# Substitutions in a minibinder against an actinomycete nucleotidyltransferase

An arginine stood out on one helix of the target site, a long, charged side chain among leucine, valine and alanine neighbours. The target was a nucleotidyltransferase from Actinomycetes, possibly a single domain of the protein, and the binder was a helical miniprotein of 92 residues.

Target sequence: MPESQIRRVPHDLSSTNPELVVRAAAPTLIQLAEERGFTRLAVFSSVARHQARIDSDVDLLVEAPPGTGIRELLALQELFSTVMGRPVDLVTYGGLKPCLDDVRGEAVLL

Starting binder sequence: MIEFDENFSREEMIELLEEIIEEVEDDAELRDPDSPEMRALADAITYNAEKALQILNSPDYPSAEPKVRELIRAIVFMLQQYQRFQALDEEQ

Structure prediction before any mutation:
């Protein structure tokens, strides 16, 4: 008896290693960003260091187009969080403080 | 090529998402992919399609319509990516 006829259980994307989910979804995340004028999408922090745990958030860097407000950034962050099935922290390169040069150095373009 | 546009009704979006889930689940069962990336992509597609269906069937749908349409576009992009990987993996 096929299991699909017994009961439908939603997949729980949050139980998949977030580095793997990022690699799988990267072309889509890039396209969603580029449709809105964002470029240079990169991963940083634990995913970039290959140290992400199953429950890790995903940290992304992006270049915002001129005139971008916080509303547009937060909307993209929300969409990414939905697609990824877990919290995504989306930060712009211009929003990084100078004391965070290590973040820029560890970032891996997708 | 699956197409999704702004003229899809709620019912048409539901039918599309159900078809996507069935196609991806059938393919993943048949192929049992040995690529972790292919498995994760299939999971991302079905997870998001189920989430979109929950929104479409919820009392919040009218206010959530723009967001669910954005999500469906993302799902279609992921499906297209998945189908390209299928073609390449079959050559190996």
């Amino acid at each position: 008896m096929p299991e699909s006829q017994i009961r439908r259980v939603p997949h729980d994307l949050s139980s998949t290693n977030p580095e793997l989910v990022v690699r799988a979804a990267a072309p889509t995340l890039i396209q969603l960003a580029e449709e809105r004028g964002f470029t240079r999408l990169a991963v940083f922090s634990s995913v970039a260091r290959h140290q992400a745990r199953i429950d890790s958030d995903v940290d992304l860097l992006v270049e915002a187009p001129p005139g971008t407000g916080i509303r547009e950034l937060l909307a993209l962050q929300e969409l990414f969080s939905t697609v990824m099935g877990r919290p995504v922290d989306l930060v712009t390169y211009g929003g990084l403080k100078p004391c965070l040069d290590d973040v820029r150095g560890e970032a891996v373009l997708l | 090529m699956i197409e999704f546009d702004e003229n899809f009704s709620r019912e048409e979006m539901i039918e599309l998402l159900e078809e996507i889930i069935e196609e991806v689940e059938d393919d993943a069962e048949l192929r049992d992919p040995d690529s972790p990336e292919m498995r994760a992509l299939a999971d991302a597609i079905t997870y998001n399609a189920e989430k979109a269906l929950q929104i479409l069937n919820s009392p919040d749908y009218p206010s959530a319509e723009p967001k669910v349409r954005e999500l469906i576009r993302a799902i279609v992009f992921m499906l297209q990516q998945y189908q390209r990987f299928q073609a390449l993996d079959e050559e190996q």

All structures and outcomes came from computation, and none was confirmed by experiment.

In the starting model, binder helix 2 ran past target L13, L20, A24 and that arginine, R23. Binder helix 3 lay across target T28, L32 and T82, with salt bridges at the margins, while helix 1 reached target R8. Each step made several substitutions in the baseline, the best design up to that point, and was compared with it.

## The rim and the central helices

Step 1 combined E25Q, E50Y and Q81F, and computed binding stayed about level. Binder E25 and E50 had both formed salt bridges with target R8. Q25 instead hydrogen-bonded to the R8 backbone, and Y50 rested against target P10. F81 kept the contact with target P27 but, having no polar side-chain group, lost the hydrogen bond to the target A24 backbone. Either the lost polar contacts mattered little or the new contacts offset them. The baseline was unchanged.

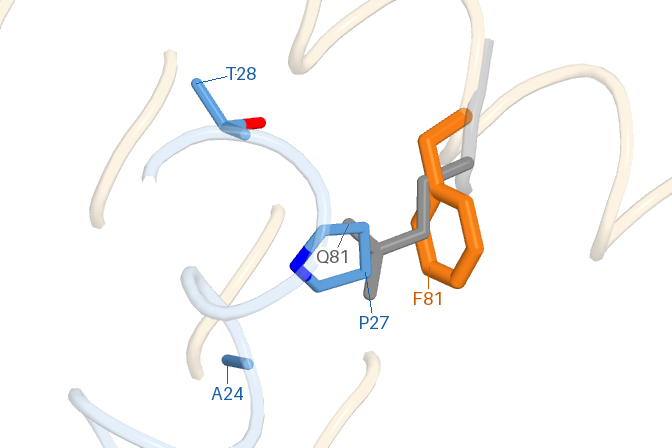
Binder Q81F beside target A24, P27 and T28, with the old side chain in gray, the new one in orange and target residues in blue. In every panel, a dashed line is a polar contact in that particular model; only those that persist from model to model count as bonds in the text.

In step 2, E37A, N48H and E70P produced a large predicted loss. The variant could not be placed reliably on the target, so only the former contacts could be examined. Binder E37 had paired with target R23, N48 had hydrogen-bonded to the target V83 backbone, and E70 had paired with target R36. Proline lacks a backbone NH and may also have distorted helix 3. The set was discarded.

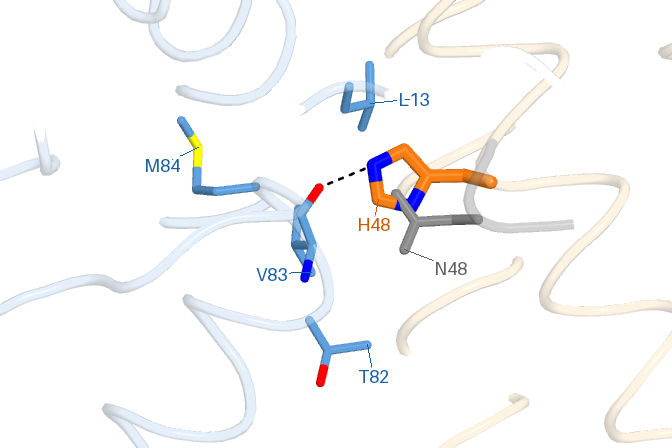
Binder N48H near target L13, T82, V83 and M84.

With A40V, D43A and Q81N, the step 3 design was predicted to bind much more tightly. Binder A40 had reached only target L20, whereas the branched V40 also met T16, V21 and A24, plausibly filling space over this largely nonpolar patch. D43 had only grazed target H11, L13 and T16, and the uncharged A43 settled against target P10. The shorter N81 traded contacts with target A24 and P27 for hydrogen bonds to T28 and Q31. The individual contributions were not separated, and all three substitutions entered the baseline.

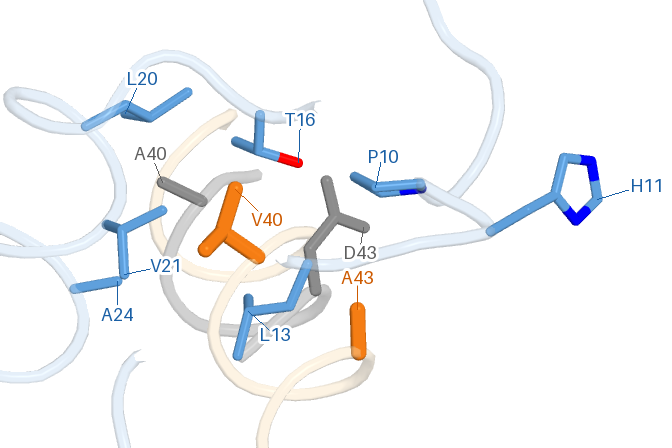
Binder A40V and D43A with target P10, H11, L13, T16, L20, V21 and A24.

Step 4 added E37M and made the reversions V40A and N81Q, and computed binding went down sharply. Binder A40 again touched only target L20, and Q81 lay against target P27 without the hydrogen bonds of N81. M37 contacted target R23 and A24 but could not form a salt bridge. Binder F77 also moved off target L32 and E35 toward P27. Because A43 was retained, it appeared insufficient to sustain the earlier gain in this setting. The step 3 design remained the baseline.

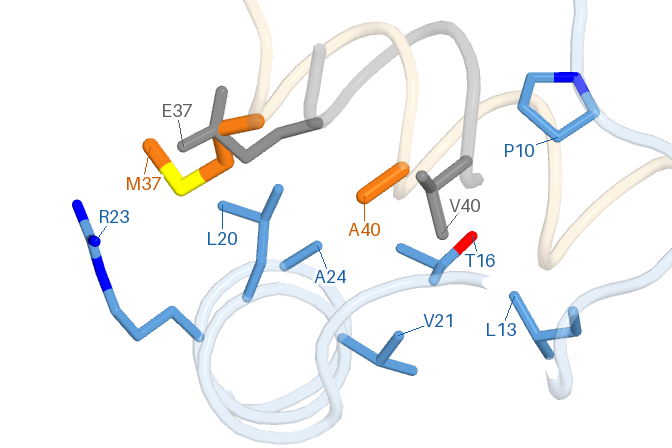
Binder V40A and E37M with target L13, T16, L20, V21, R23 and A24.

## The surfaces around target A24 and L32

E37Q, L41E and A74G, tested in step 5, were expected to hurt binding badly. No dependable complex emerged. The set removed the charge facing target R23, put a carboxylate where binder L41 had covered target A24, and deleted the methyl group that met target L32. Burying a charge is costly and glycine tends to destabilize helices, so several causes were plausible. None of the three was kept.

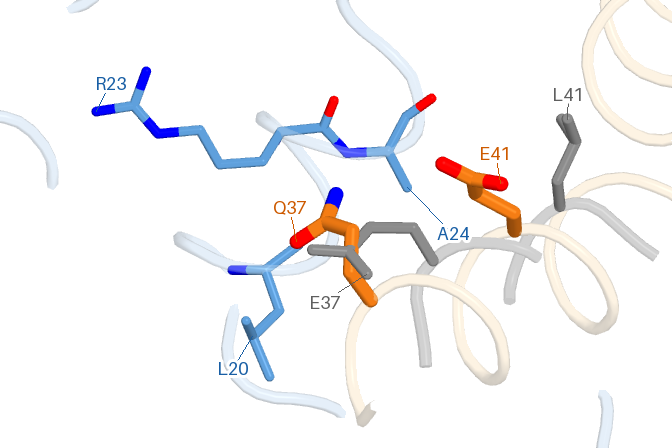
Binder E37Q and L41E beside target L20, R23 and A24.

Step 6 introduced L41I, N48E and F77M, which were predicted to impair binding severely. The binder's position was again uncertain. In the baseline, binder F77 spread its ring across target T28, Q31, L32 and E35, a surface that flexible methionine might cover less well. E48 could not donate a side-chain hydrogen bond to the target V83 backbone, and I41 changed the shape presented to target A24. The baseline was retained.

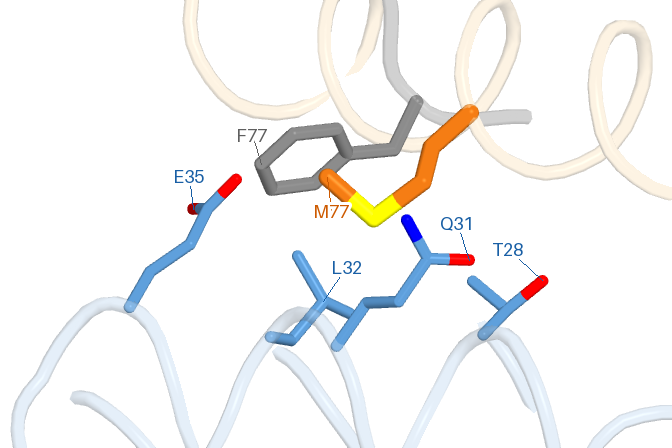
Binder F77M with target T28, Q31, L32 and E35.

For E37N, R39Q and L41A in step 7, the outcome was a large predicted loss. The shorter binder N37 scarcely reached target R23 and A24, and A41 made only marginal contact with A24. Q39 lost a faint contact with target V9. Although binder N81 gained contact with target P27, shortening both side chains over A24 probably left that patch poorly covered. The variant was dropped.

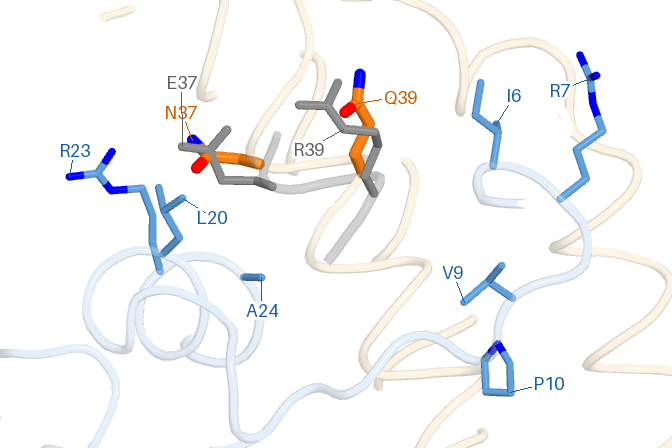
Binder E37N and R39Q with target R7, V9, L20, R23 and A24.

Step 8 joined E37Q and A74G with R73K, and the design was predicted to bind far more weakly. It had no well-defined position on the target. Lysine preserved the positive charge that binder R73 had offered target E35. Suspicion therefore fell on the two substitutions shared with step 5, though their effects could not be told apart. The baseline stood.

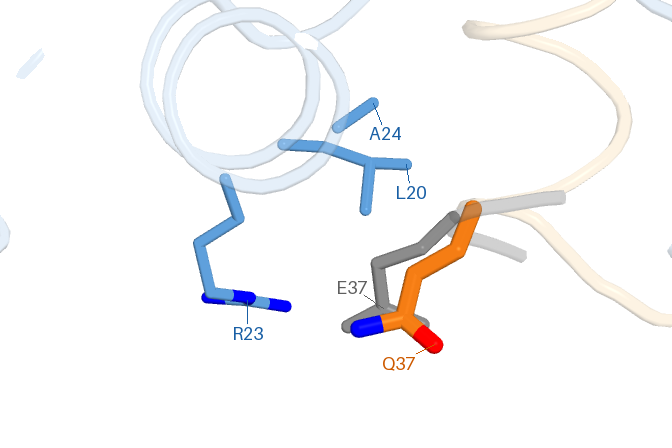
Binder E37Q near target L20, R23 and A24, with the variant laid onto the earlier design's pose.

## The edges of helices 2 and 3

After P36K, L41I and K67E in step 9, computed binding fell steeply. Binder P36 had rested on target L20, but K36 found no stable partner. I41 still met target A24, while V40 lost target T16. Reversing the charge at binder position 67 removed the salt bridge to target E78 and may have introduced repulsion. These substitutions were not carried forward.

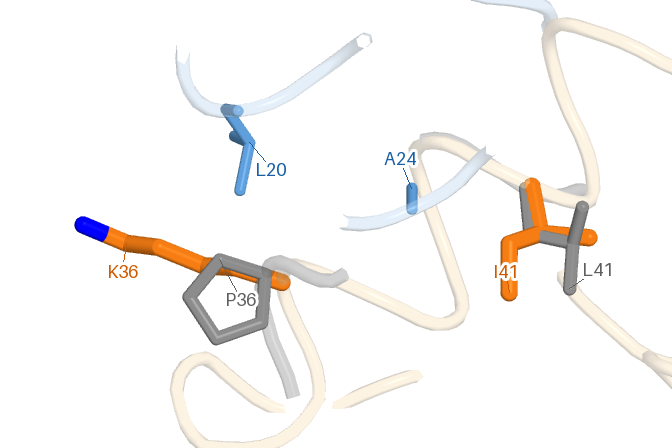
Binder L41I and P36K beside target L20 and A24.

Step 10 tested D34N, E37F and F77L, with little predicted change. Binder position 34, in a loop, stayed clear of the target. F37 lay against target R23 and A24 without a salt bridge, and L77 retained target T28, Q31 and L32 but not E35. A backbone hydrogen bond formed between binder M78 and target T28, while binder P36 and V40 lost target L20 and A24, respectively. The R23 salt bridge thus seemed dispensable in this combination. The baseline did not change.

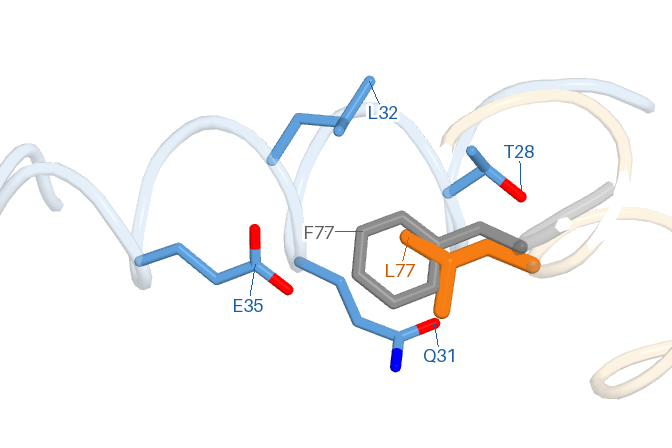
Binder F77L with target T28, Q31, L32 and E35.

D34Q, R39D and K67M followed in step 11 and were expected neither to help nor to hurt appreciably. Binder Q34 remained away from the target, and D39 only brushed target R7 and V9. M67 gave up the salt bridge to target E78, while binder K51 gained contact with target T82. That exposed ion pair probably contributed little, so its removal alone was an unlikely explanation for step 9. The baseline was kept.

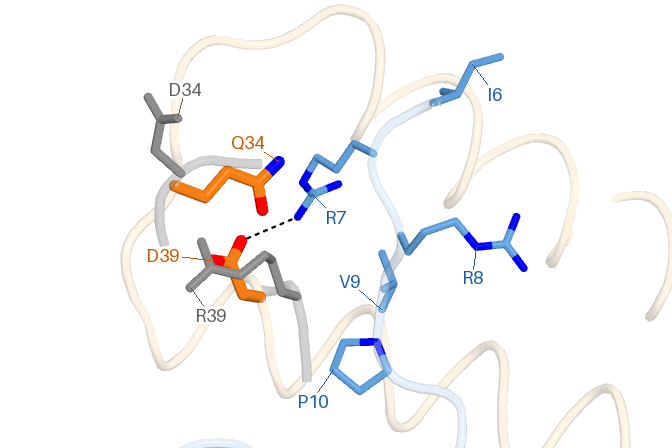
Binder R39D and D34Q with target I6, R7, R8, V9 and P10.

## The region of target T82 and the L13 loop

In step 12, R39A, L71Y and A74L were predicted to impair binding greatly. Binder L74 reached beyond target L32 to T82 and V83, but the binder shifted on the target. Y71 retained little of the leucine's contact with T82, and A39 no longer touched the target. Binder Y47 lost target L13 and G85, and V40 lost target T16. The extra bulk on helix 3 may have levered helix 2 out of place, so that added local contact came at a cost elsewhere. The set was rejected.

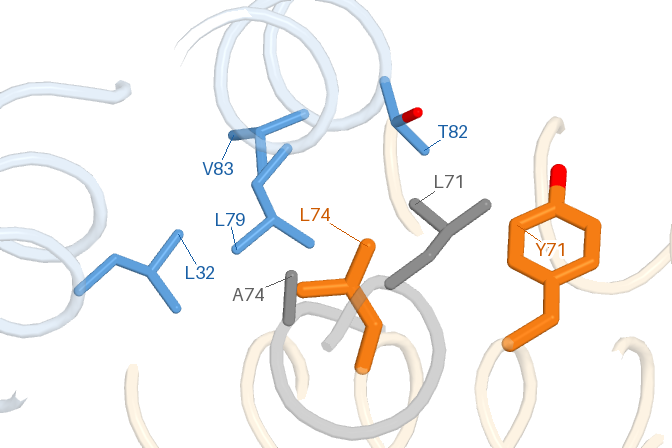
Binder A74L and L71Y with target L32, L79, T82 and V83.

Step 13 brought together Y47Q, I75V and M78L, and computed binding went up. Binder Y47 had leaned on target L13 and G85, whereas Q47 hydrogen-bonded to the backbone of target H11 and L13. An amide suits such a loop, where backbone groups are free to take partners. L78 kept target T28 but lost V83, and position 75 made no lasting target contact before or after.

Nearby, binder K51 gained a hydrogen bond to the target T82 backbone, and V40 lost target T16. Binder N81 exchanged its bonds to target T28 and Q31 for one to the A24 backbone, plus contact with P27. The new backbone bonds offered a plausible explanation, although no substitution was isolated. This design became the baseline.

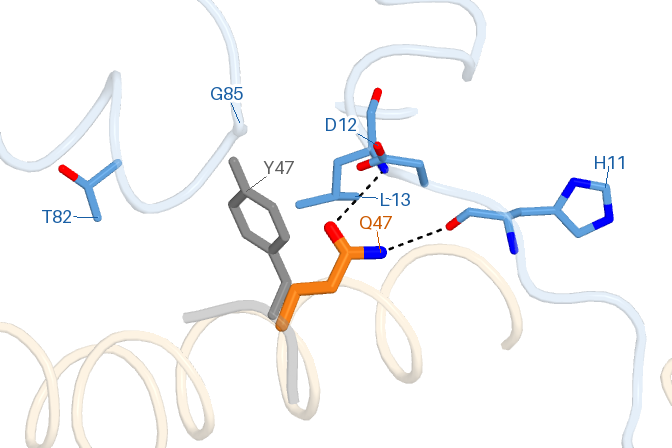
Binder Y47Q with target H11, D12, L13, T82 and G85.

## The polar contacts flanking the core

K51R, R73E and N81L, made in step 14, gave a large predicted loss. The complex could not be modelled with confidence. Binder E73 put a negative charge where arginine had paired with target E35, making repulsion a possible cause. L81 could not supply the side-chain hydrogen bond to target A24, and R51 altered the group that had bonded to target T82. The step 13 design remained the baseline.

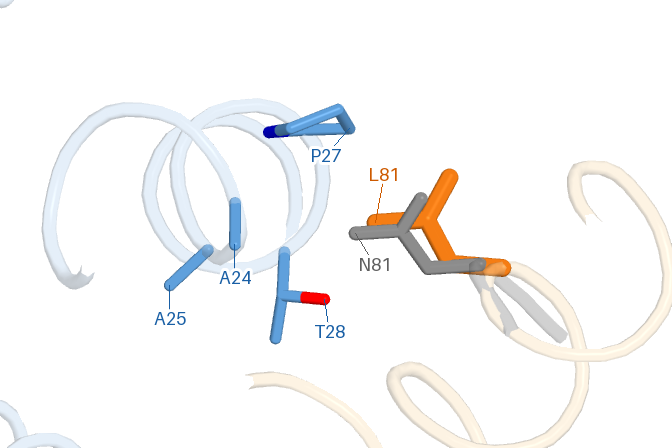
Binder N81L near target A24, A25, P27 and T28, with the variant laid onto the earlier design's pose.

Step 15 carried R73K, F77Y and N81F and was predicted to bind about as tightly as the baseline. Binder K73 preserved the salt bridge to target E35. Y77 covered the same surface as phenylalanine and added a hydrogen bond to E35, though its backbone bond to target T28 disappeared. F81 lay on target P27 and T28 in place of bonding to A24. Binder E37 and L41 lost target A24, while E37 lay closer against R23. As in step 1, a ring at position 81 appeared tolerable. Nothing was carried forward.

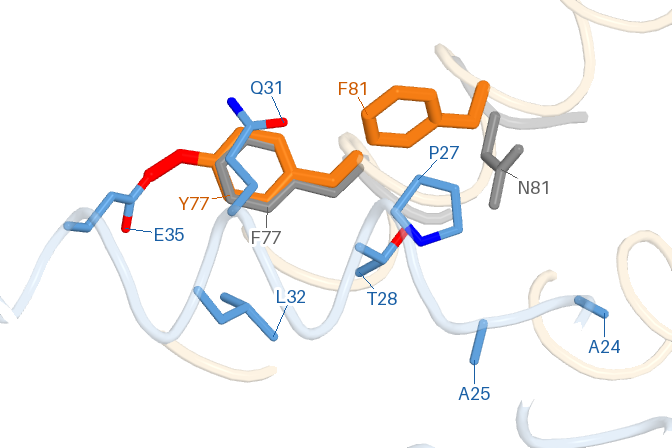
Binder F77Y and N81F with target A24, P27, T28, Q31, L32 and E35.

With A28Y, E37W and K51N in step 16, computed binding dropped markedly. Binder W37 contacted target R23 and A24 without the salt bridge or the L20 contact, and N51 lost the bond to target T82. Yet binder Y28 newly reached target V9 and P10, E25 and D26 engaged target R8, and Q47 gained contact with target L13. Since F37 had made similar contacts in step 10, the loss at position 51 was a candidate cause, but the contacts did not clearly explain so large a drop. The variant was set aside.

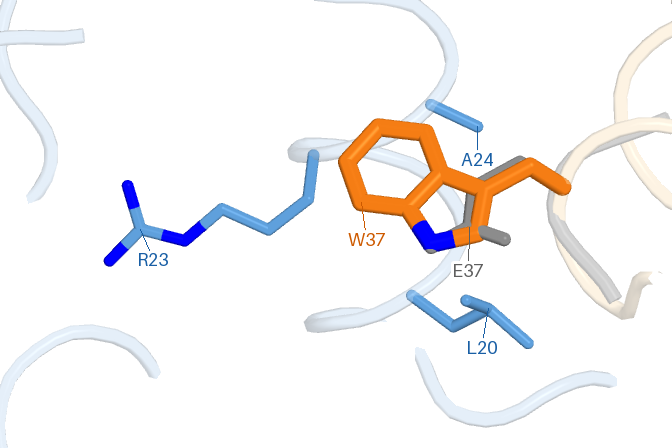
Binder E37W beside target L20, R23 and A24.

Step 17 combined E29F, Q47R and F77Y, leaving predicted binding essentially unchanged. Binder F29 lost a slight contact with target R8, and R47 only skimmed target L13 and G85 instead of bonding to the loop backbone. Y77 again hydrogen-bonded to target E35, while binder R73 lost its salt bridge to that residue. The level outcome cautioned against crediting the step 13 gain to Q47 alone. The baseline was retained.

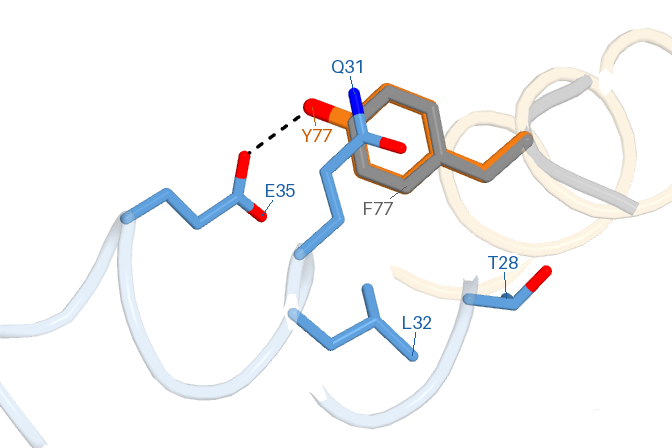
Binder F77Y with target T28, Q31, L32 and E35.

## The resulting interface

The best design overall was that of step 13, carrying A40V, D43A, Y47Q, I75V, M78L and Q81N. It was predicted to bind much more tightly than the starting design, and its interface was modelled with confidence.

Final binder sequence: MIEFDENFSREEMIELLEEIIEEVEDDAELRDPDSPEMRVLAAAITQNAEKALQILNSPDYPSAEPKVRELIRAVVFLLQNYQRFQALDEEQ

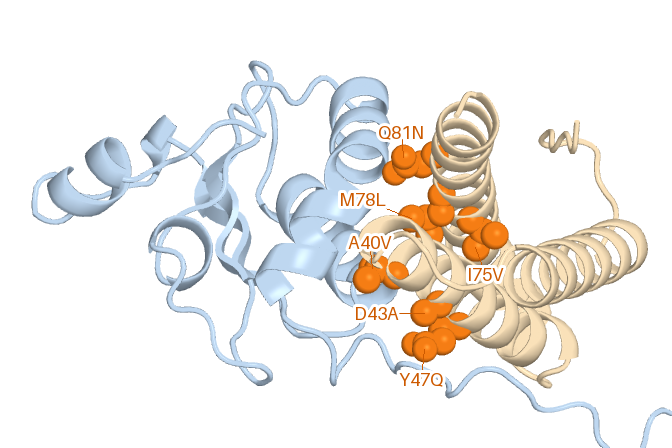
The whole final complex, with the target in pale blue, the binder in pale orange and the side chains that differ from the start as orange spheres.

The predictions favored close nonpolar coverage of target L20, V21 and A24 by binder helix 2, with proline at 36, valine at 40 and leucine at 41. Glutamate at 37 paired with target R23, and only phenylalanine replaced it in a variant without a predicted loss. On helix 3, they favored a large hydrophobic side chain at 77 over target T28, Q31 and L32, whether phenylalanine, tyrosine or leucine. Alanine at 74 against target L32 and leucines at 71 and 78 against target T82 and T28 completed that surface.

Around this core, the favored design offered hydrogen bonds to the target backbone from binder Q47, N48, K51 and N81, though positions 47 and 81 tolerated other chemistry. Arginine or lysine at 73 suited target E35. Contacts with target R8 and the salt bridge to target E78 appeared less important.

The predictions disfavored sets that replaced binder L41, N48 or K51, put glycine at 74 or proline at 70, or added bulk at 71 and 74. Sets placing a carboxylate opposite target E35 or E78 also fared poorly. Because every substitution was tested alongside others, these preferences describe combinations more securely than single residues.